# Shaping a Nanobody Interface on a BolA Family Protein

The starting design was a 113-residue nanobody set against a helix and a neighboring strand of its target, a BolA family transcriptional regulator from Pseudomonadota.

Target sequence: MSARSDEIHHLLMQAFNPSALQVEDESWKHAGHTGAKESGGGHFVVHITAAKFSGKSRIACHRMVNQTLKDKFGPMIHALSIHTKAL

Starting nanobody: EVQLVESGGGVVQPGGSLRLSCVASRILSDKTYIAWYRQTPGNQRDWLATITRSGRPFYADSVKGRFTVSRDNAKNTVYLQMNSLRPEDTALYYCRDVSERYWGQGTLVTVSS

Folding the sequences together gives this model.
Amino acid sequence: MSARSDEIHHLLMQAFNPSALQVEDESWKHAGHTGAKESGGGHFVVHITAAKFSGKSRIACHRMVNQTLKDKFGPMIHALSIHTKAL
Amino acid sequence: EVQLVESGGGVVQPGGSLRLSCVASRILSDKTYIAWYRQTPGNQRDWLATITRSGRPFYADSVKGRFTVSRDNAKNTVYLQMNSLRPEDTALYYCRDVSERYWGQGTLVTVSS
Repeated sequence: MSARSDEIHHLLMQAFNPSALQVEDESWKHAGHTGAKESGGGHFVVHITAAKFSGKSRIACHRMVNQTLKDKFGPMIHALSIHTKAL
Repeated sequence: EVQLVESGGGVVQPGGSLRLSCVASRILSDKTYIAWYRQTPGNQRDWLATITRSGRPFYADSVKGRFTVSRDNAKNTVYLQMNSLRPEDTALYYCRDVSERYWGQGTLVTVSS
């Protein structure tokens, strides 16, 4: 897995204290595509389960994760697929 | 299915050290993040440290500088070396594959004089 995936994983562990977390780097699916070349960023898929998502809408949970990652890694993330679960 | 078994807990005095072990039942994949958590009664489990299959470690701020996570691929084992232990480190300690939802029985660490 890429160093970017490891850094994203670390940030999410710190920010959400998740009970389950998967971070996949899918940038290889877009290597050589115009979008990836123009953006210079990667494509990541996140599956995250955390108590912080309890009582929140799916959209609110996605916003929480997206904002956390964009605040730290904005230029390095071209596309982000986020799947959240509460405990 | 991968099962992880914690061991190495015990009673130590403040300032002491312990090394916890996390033995996997099968060879871990290169996508596996093994993490240590701890839990005190009435509280959620708190993340402490993660190690990648390649051995790259990450730490929670609360334990950085005192705890070291490492792995021994030949023994299919991850270790948590705990130094400068404090009474607040008293907890039930777990290791697990963070992509899974399974929790083991844990290993108890008690830090008291």

Residues are numbered sequentially along each chain, not by an antibody convention. All structures and changes in binding described here were computed, not measured.

The nanobody's Tyr33 (CDR1), Arg56 and Phe58 (both CDR2) converged on Asp6 in the target helix. Framework residue Trp47 lay against the target's His10, Met13 and Gln14, while Arg45, Asp46 and Trp47 hydrogen-bonded to its loop residue Asn17. CDR3 followed the target strand from Ser19 to Gln22. Each candidate was built from, and compared with, the best design so far, called the incumbent.

## CDR3 and the helix face

The first candidate carried E100I in CDR3, where Glu100 only grazed the target's Ser19 and Ala20. In silico, the substitution lowered affinity. Ile100 remained peripheral, and the target's Ala20 exchanged contact with the nanobody's Val98 for Arg101. These small shifts did not clearly explain the decline.

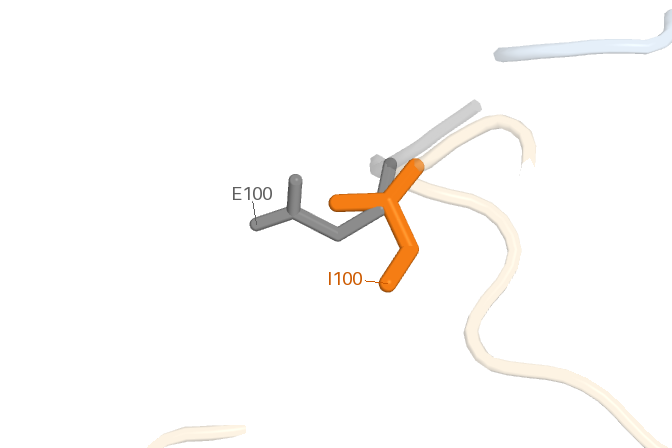
E100I, with no target residue near enough to draw; close-ups show old side chains in gray, new ones in orange and target residues in blue. Each close-up shows one of several predicted models, with close polar atoms joined by dashes; a bond that most other predictions lack is treated as absent in the text.

Next came Y33H, F58Y, V98F and R101Y. Tyr33 had hydrogen-bonded to the target's Asp6 and rested on His9, and Phe58 had covered Asp6 and His10. Val98 had touched Met13, Ala20 and Leu21, pairing backbones with the last, and Arg101 had bonded to Thr49. The computed verdict was severely detrimental. No reliable binding arrangement emerged, and no one substitution could be blamed.

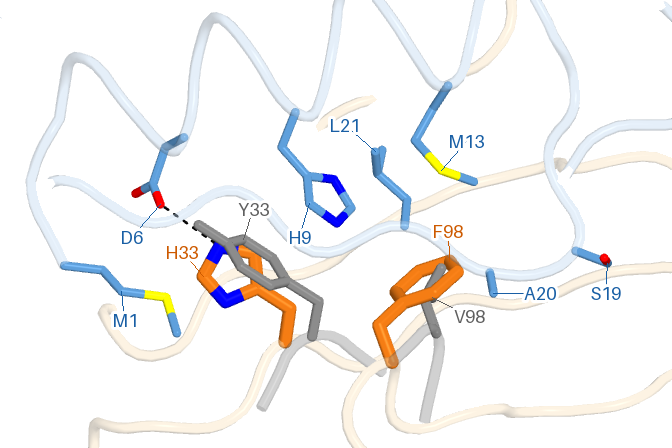
V98F and Y33H near target Met1, Asp6, His9, Met13 and Leu21.

Y33E alone replaced the ring that met the target's Asp6 and His9 with an acid. The prediction was strongly unfavorable, and the nanobody could not be placed with confidence. A carboxylate probably repelled Asp6, to which the tyrosine hydroxyl could donate a hydrogen bond.

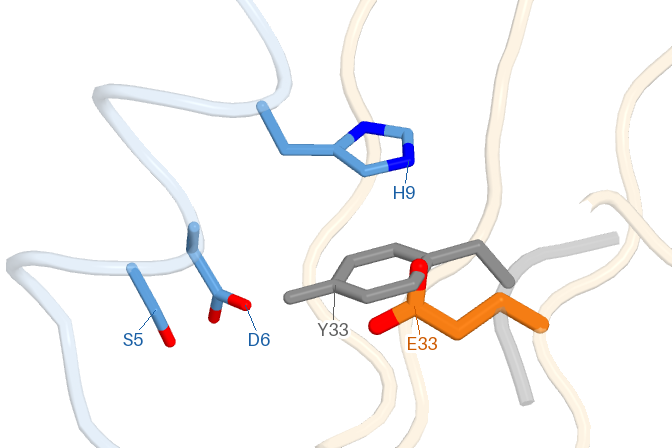
Y33E beside target Ser5, Asp6 and His9.

S99D changed the CDR3 serine that lay against the target's Gln22. This candidate was modelled as sharply affinity-lowering, with no dependable docking. The position, next to the backbone pairing, may have had little tolerance for added bulk or charge.

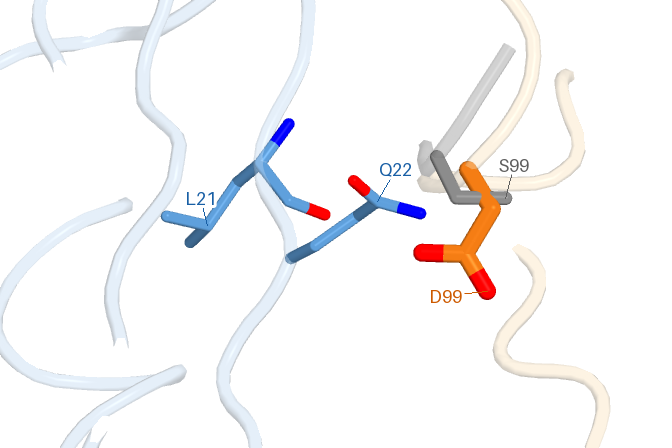
S99D, overlaid on the earlier design's pose, with target Leu21 and Gln22.

Y33G, R96Y, S99E and R101S together altered the contacts with the target's Asp6 and His9, the Ser19 backbone, Gln22 and Thr49, respectively. Computed affinity fell steeply, and the complex was poorly defined. Removing the ring at 33 and making CDR3 more negative were both plausible causes.

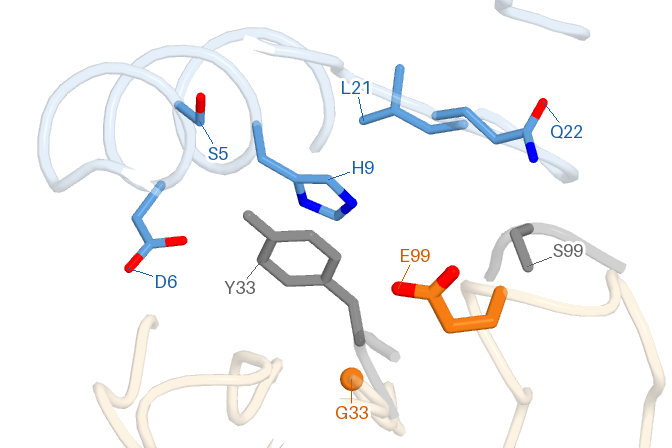
S99E and Y33G, overlaid on the earlier pose, with target Asp6, His9, Leu21 and Gln22.

S99N and E100T paired the residue facing the target's Gln22 with the one skirting Ser19 and Ala20. The predicted effect was detrimental. Asn99 only brushed the strand, and Thr100 stayed marginal. The nanobody's Asp61 gained a bond to the target's Gln14, but Tyr37 lost its bond to the Pro18 backbone and Val98 left Ala20, suggesting a looser fit along the strand.

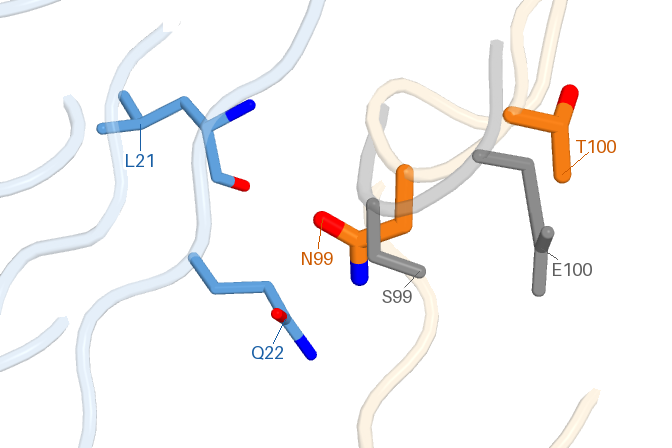
S99N and E100T beside target Leu21 and Gln22.

## CDR1 and CDR2 around the target's Asp6

Another candidate combined K31R, R56K, Y59R and S99N. Lys31 had touched the target's Met1, Arg56 had formed salt bridges with Asp6 and Glu7, Tyr59 had skimmed His10 and Gln14, and Ser99 had met Gln22. The modelled verdict was highly unfavorable. Without a trustworthy structure, the cause remained open.

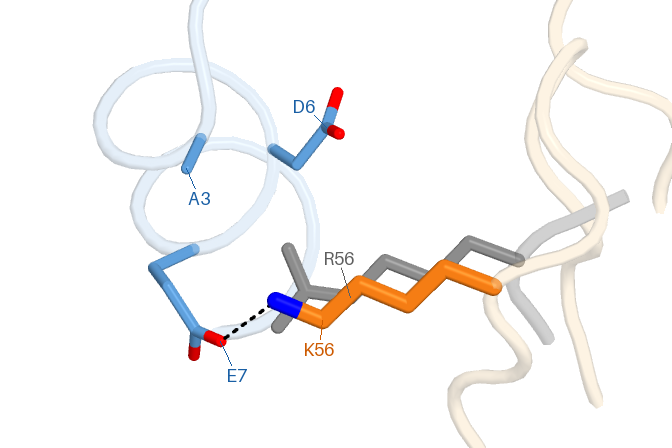
R56K near target Ala3, Asp6 and Glu7.

Y33L and R96G replaced the hydrogen-bond donors to the target's Asp6 and Ser19 backbone. The candidate was predicted to bind much more weakly and found no convincing position. Neither new side chain could donate a hydrogen bond, so the helix and strand may each have lost an anchor.

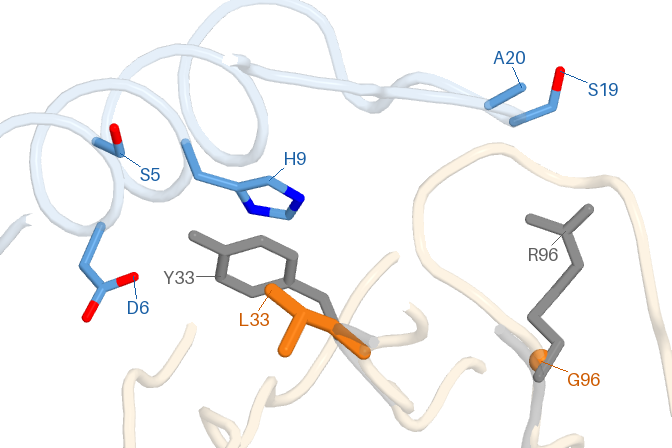
Y33L and R96G, overlaid on the earlier pose, with target Asp6, His9, Ser19 and Ala20.

Y33W offered a larger aromatic ring to the target's Asp6 and His9. In silico, affinity dropped substantially. Trp33 still lay against both residues but made no hydrogen bond to Asp6, and the nanobody's Val98 lost its packing on Met13, Ala20 and Leu21. The indole apparently sacrificed a polar contact while also disturbing CDR3.

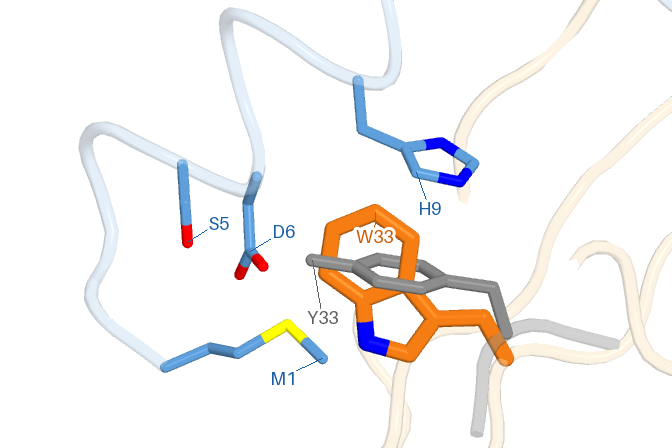
Y33W beside target Met1, Ser5, Asp6 and His9.

Y33S, R56S, Y59F and E100D changed two partners of the target's Asp6, along with the residues grazing His10 and Gln14 (Tyr59) and the strand (Glu100). The computed verdict was heavily detrimental, and no binding mode was secure. The serines were perhaps too short to replace tyrosine and arginine, although their effects were not isolated.

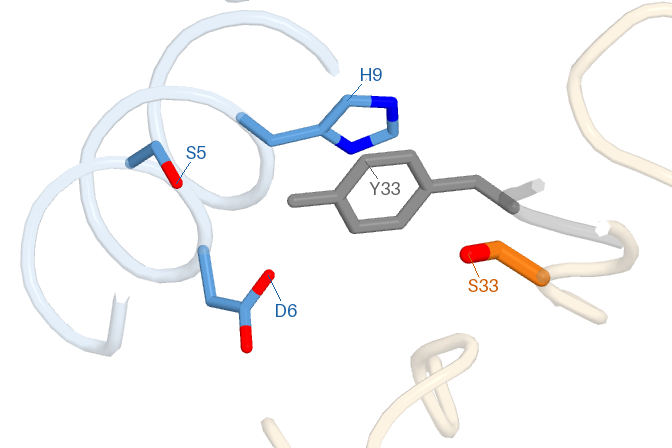
Y33S beside target Ser5, Asp6 and His9.

## Between the helix and the strand

D30E and V98T came next. Asp30 in CDR1 had no steady target contact, whereas Val98 sat among the target's Met13, Ala20 and Leu21. The prediction was favorable, and this candidate became the incumbent, carrying both substitutions forward.

Thr98 kept the backbone pairing with Leu21 and the contact with Met13, and it now touched and hydrogen-bonded to His9. Elsewhere, the nanobody's Tyr33 gained a bond to the Asp6 backbone, Thr52 met Asp6, and Tyr37 traded its Pro18 bond for packing on Met13. Threonine resembles valine in shape but offers a hydroxyl, which plausibly suited the nearby histidine. Glu30 made no steady contact, but its contribution was not tested separately.

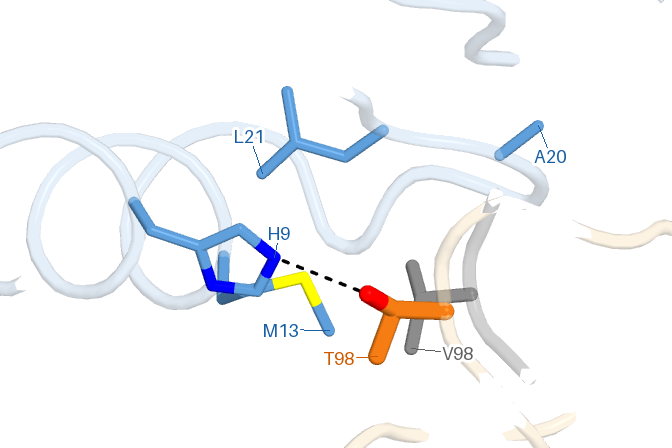
V98T among target His9, Met13, Ala20 and Leu21.

Y33R and T52S acted on the tyrosine that engaged the target's Ser5, Asp6 and His9 and on the CDR2 threonine resting against Asp6. The pair was modelled as roughly affinity-preserving, and the incumbent stayed. Arg33 formed a salt bridge with Asp6 and hydrogen bonds to Ser5 and the Val23 backbone, while Ser52 bonded to Asp6. Losses may have offset these gains: Arg56 no longer paired with the target's Glu7, nor did Thr98 touch Met13.

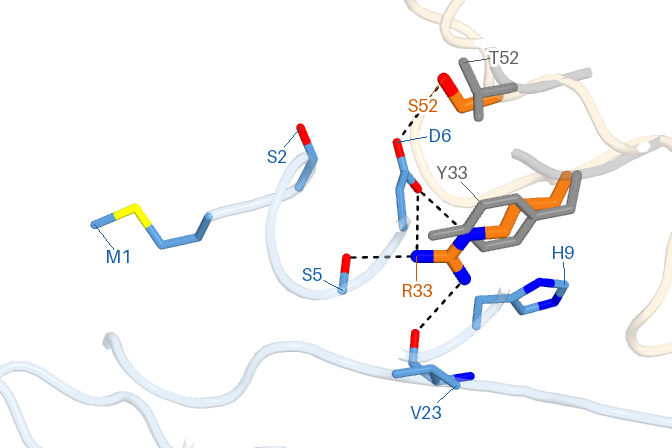
Y33R and T52S near target Ser5, Asp6, His9 and Val23.

F58L and T98S trimmed the ring over the target's Asp6 and His10 and the threonine against His9 and Met13. Predicted affinity declined greatly. Leu58 kept His10 but lost Asp6. Ser98 held the Leu21 backbone and added a bond to it, yet lost both helix residues. Reduced contact with the helix was the likely cost, though this candidate could not apportion it.

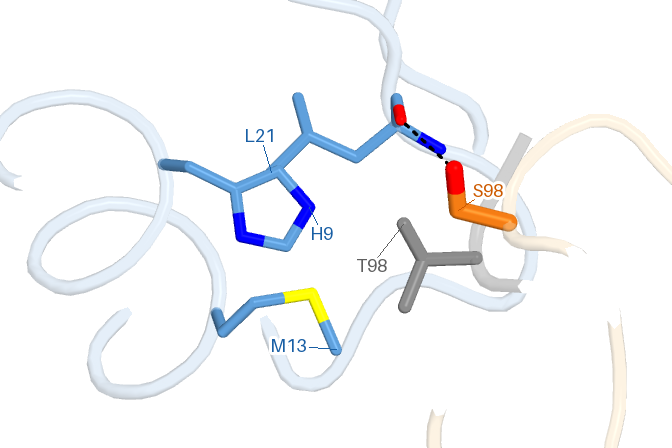
T98S near target His9, Met13 and Leu21.

R96K exchanged the basic CDR3 residue that hydrogen-bonded to the target's Ser19 backbone. The computed verdict was beneficial, and Lys96 passed into the new incumbent. The lysine kept that bond. Meanwhile, the nanobody's Tyr37 regained the Pro18 backbone, Thr98 added a bond to the Leu21 backbone, and Arg101 met Lys85. Some packing on the target's Met1, Asp6 and Met13 was lost. The slimmer side chain may have let CDR3 settle better against the strand.

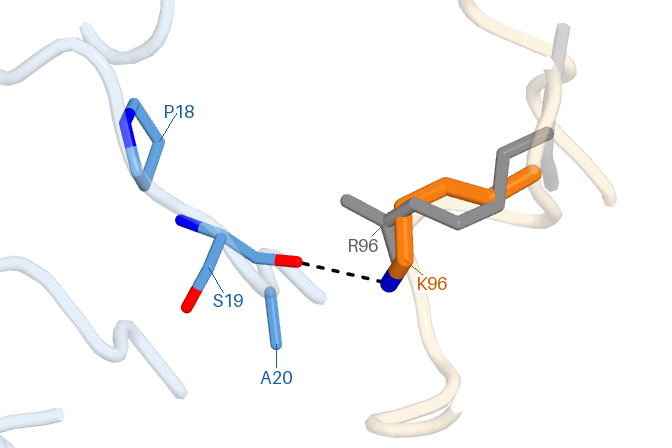
R96K beside target Pro18, Ser19 and Ala20.

## The aromatic and polar contacts on the helix

F58L was then made alone, removing the ring that covered the target's Asp6 and His10. The modelled effect was markedly unfavorable. Leu58 touched His10 and Gln14 but not Asp6, and the nanobody's Trp47 lost His10. The flat ring probably both covered the helix and supported Trp47. This substitution could by itself have accounted for the earlier decline with T98S.

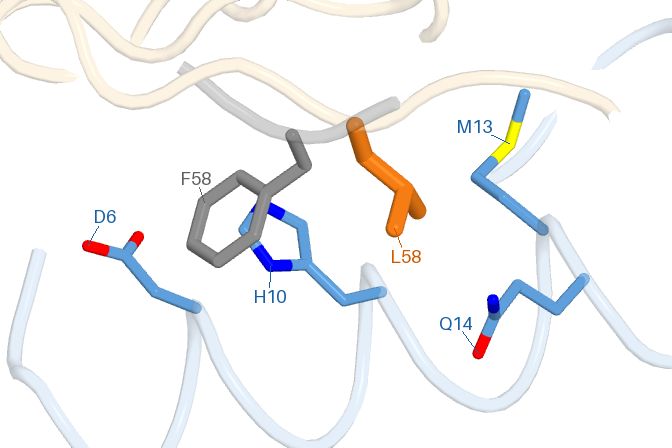
F58L near target Asp6, His10, Met13 and Gln14.

Y33F, R56Q, F58V and E100G changed three residues converging on the target's Asp6, plus the glutamate at the strand's margin. The candidate was predicted to be far weaker. Phe33 retained packing on Asp6 and His9 without hydrogen bonds, Gln56 made no steady contact, Val58 reached only His10, and Gly100 remained peripheral. The nanobody's Asp46 also lost its bond to Asn17. Stripping Asp6 of its polar partners probably contributed.

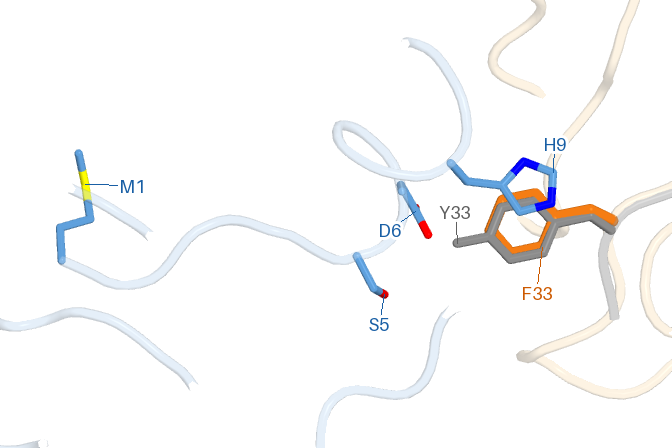
Y33F beside target Met1, Ser5, Asp6 and His9.

Y33R and T52S returned, now with R53Y and E100S. In the incumbent, Tyr33 engaged the target's Met1, Ser5, Asp6 and His9, and Thr52 scarcely reached Asp6. Arg53 in CDR2 had no steady contact, and Glu100 grazed Ser19 and Ala20. In silico, affinity rose, and all four substitutions were retained.

Arg33 again formed a salt bridge with Asp6 and bonded to Ser5 and the Val23 backbone, while packing on Met1 and His9. Ser52 bonded to Asp6, and Arg56 gained contact with Ala3. Tyr53 and Ser100 made no firm contacts. Because Y33R and T52S had been neutral earlier, the gain could have reflected the Lys96 background, the two added substitutions, or their combination.

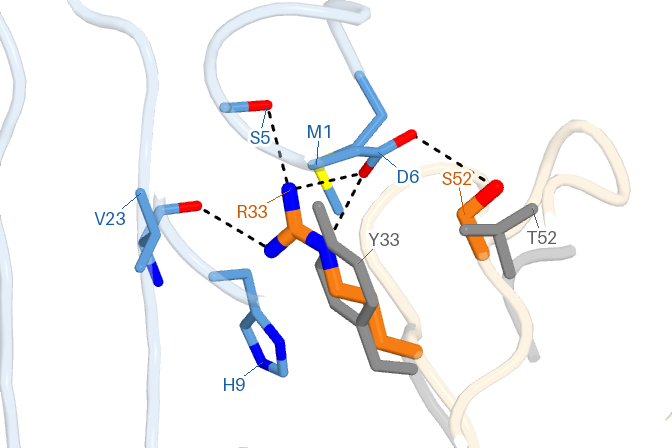
Y33R and T52S with target Met1, Ser5, Asp6, His9 and Val23.

## What the target favors

The best design overall carried D30E, Y33R, T52S, R53Y, R96K, V98T and E100S. It was predicted to bind far better than the starting nanobody, with a confidently modelled interface.

Final nanobody: EVQLVESGGGVVQPGGSLRLSCVASRILSEKTRIAWYRQTPGNQRDWLATISYSGRPFYADSVKGRFTVSRDNAKNTVYLQMNSLRPEDTALYYCKDTSSRYWGQGTLVTVSS

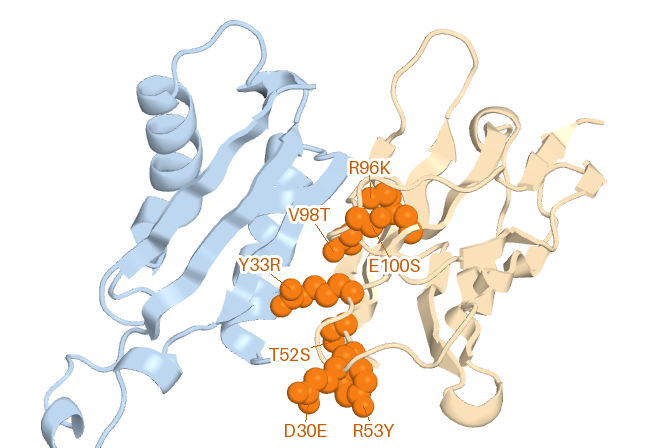
The final complex, with the target in pale blue, the nanobody in pale orange and side chains differing from the start as orange spheres.

On the helix, the predictions favored surrounding the target's Asp6 with hydrogen-bond donors and positive charge. Nanobody position 33 suited tyrosine or, alongside Ser52, arginine, both able to bond to Asp6 while lying against His9. Arg56 supplied a salt bridge, although it was never varied alone. Position 58 favored phenylalanine over Asp6 and His10. Beside it, the unchanged framework residues 45 to 47 held Asn17, with Trp47 covering His10, Met13 and Gln14.

Along the strand, the predictions favored lysine at 96 for the Ser19 backbone, threonine at 98 to link His9 with the Leu21 backbone, and a small serine at 99 against Gln22. Positions 30, 53 and 100 made little or no direct contact, so their preferences were less certain.

The substitutions to avoid, each unfavorable in the models when made alone, were glutamate or tryptophan at 33, leucine at 58, aspartate at 99 and, less severely, isoleucine at 100.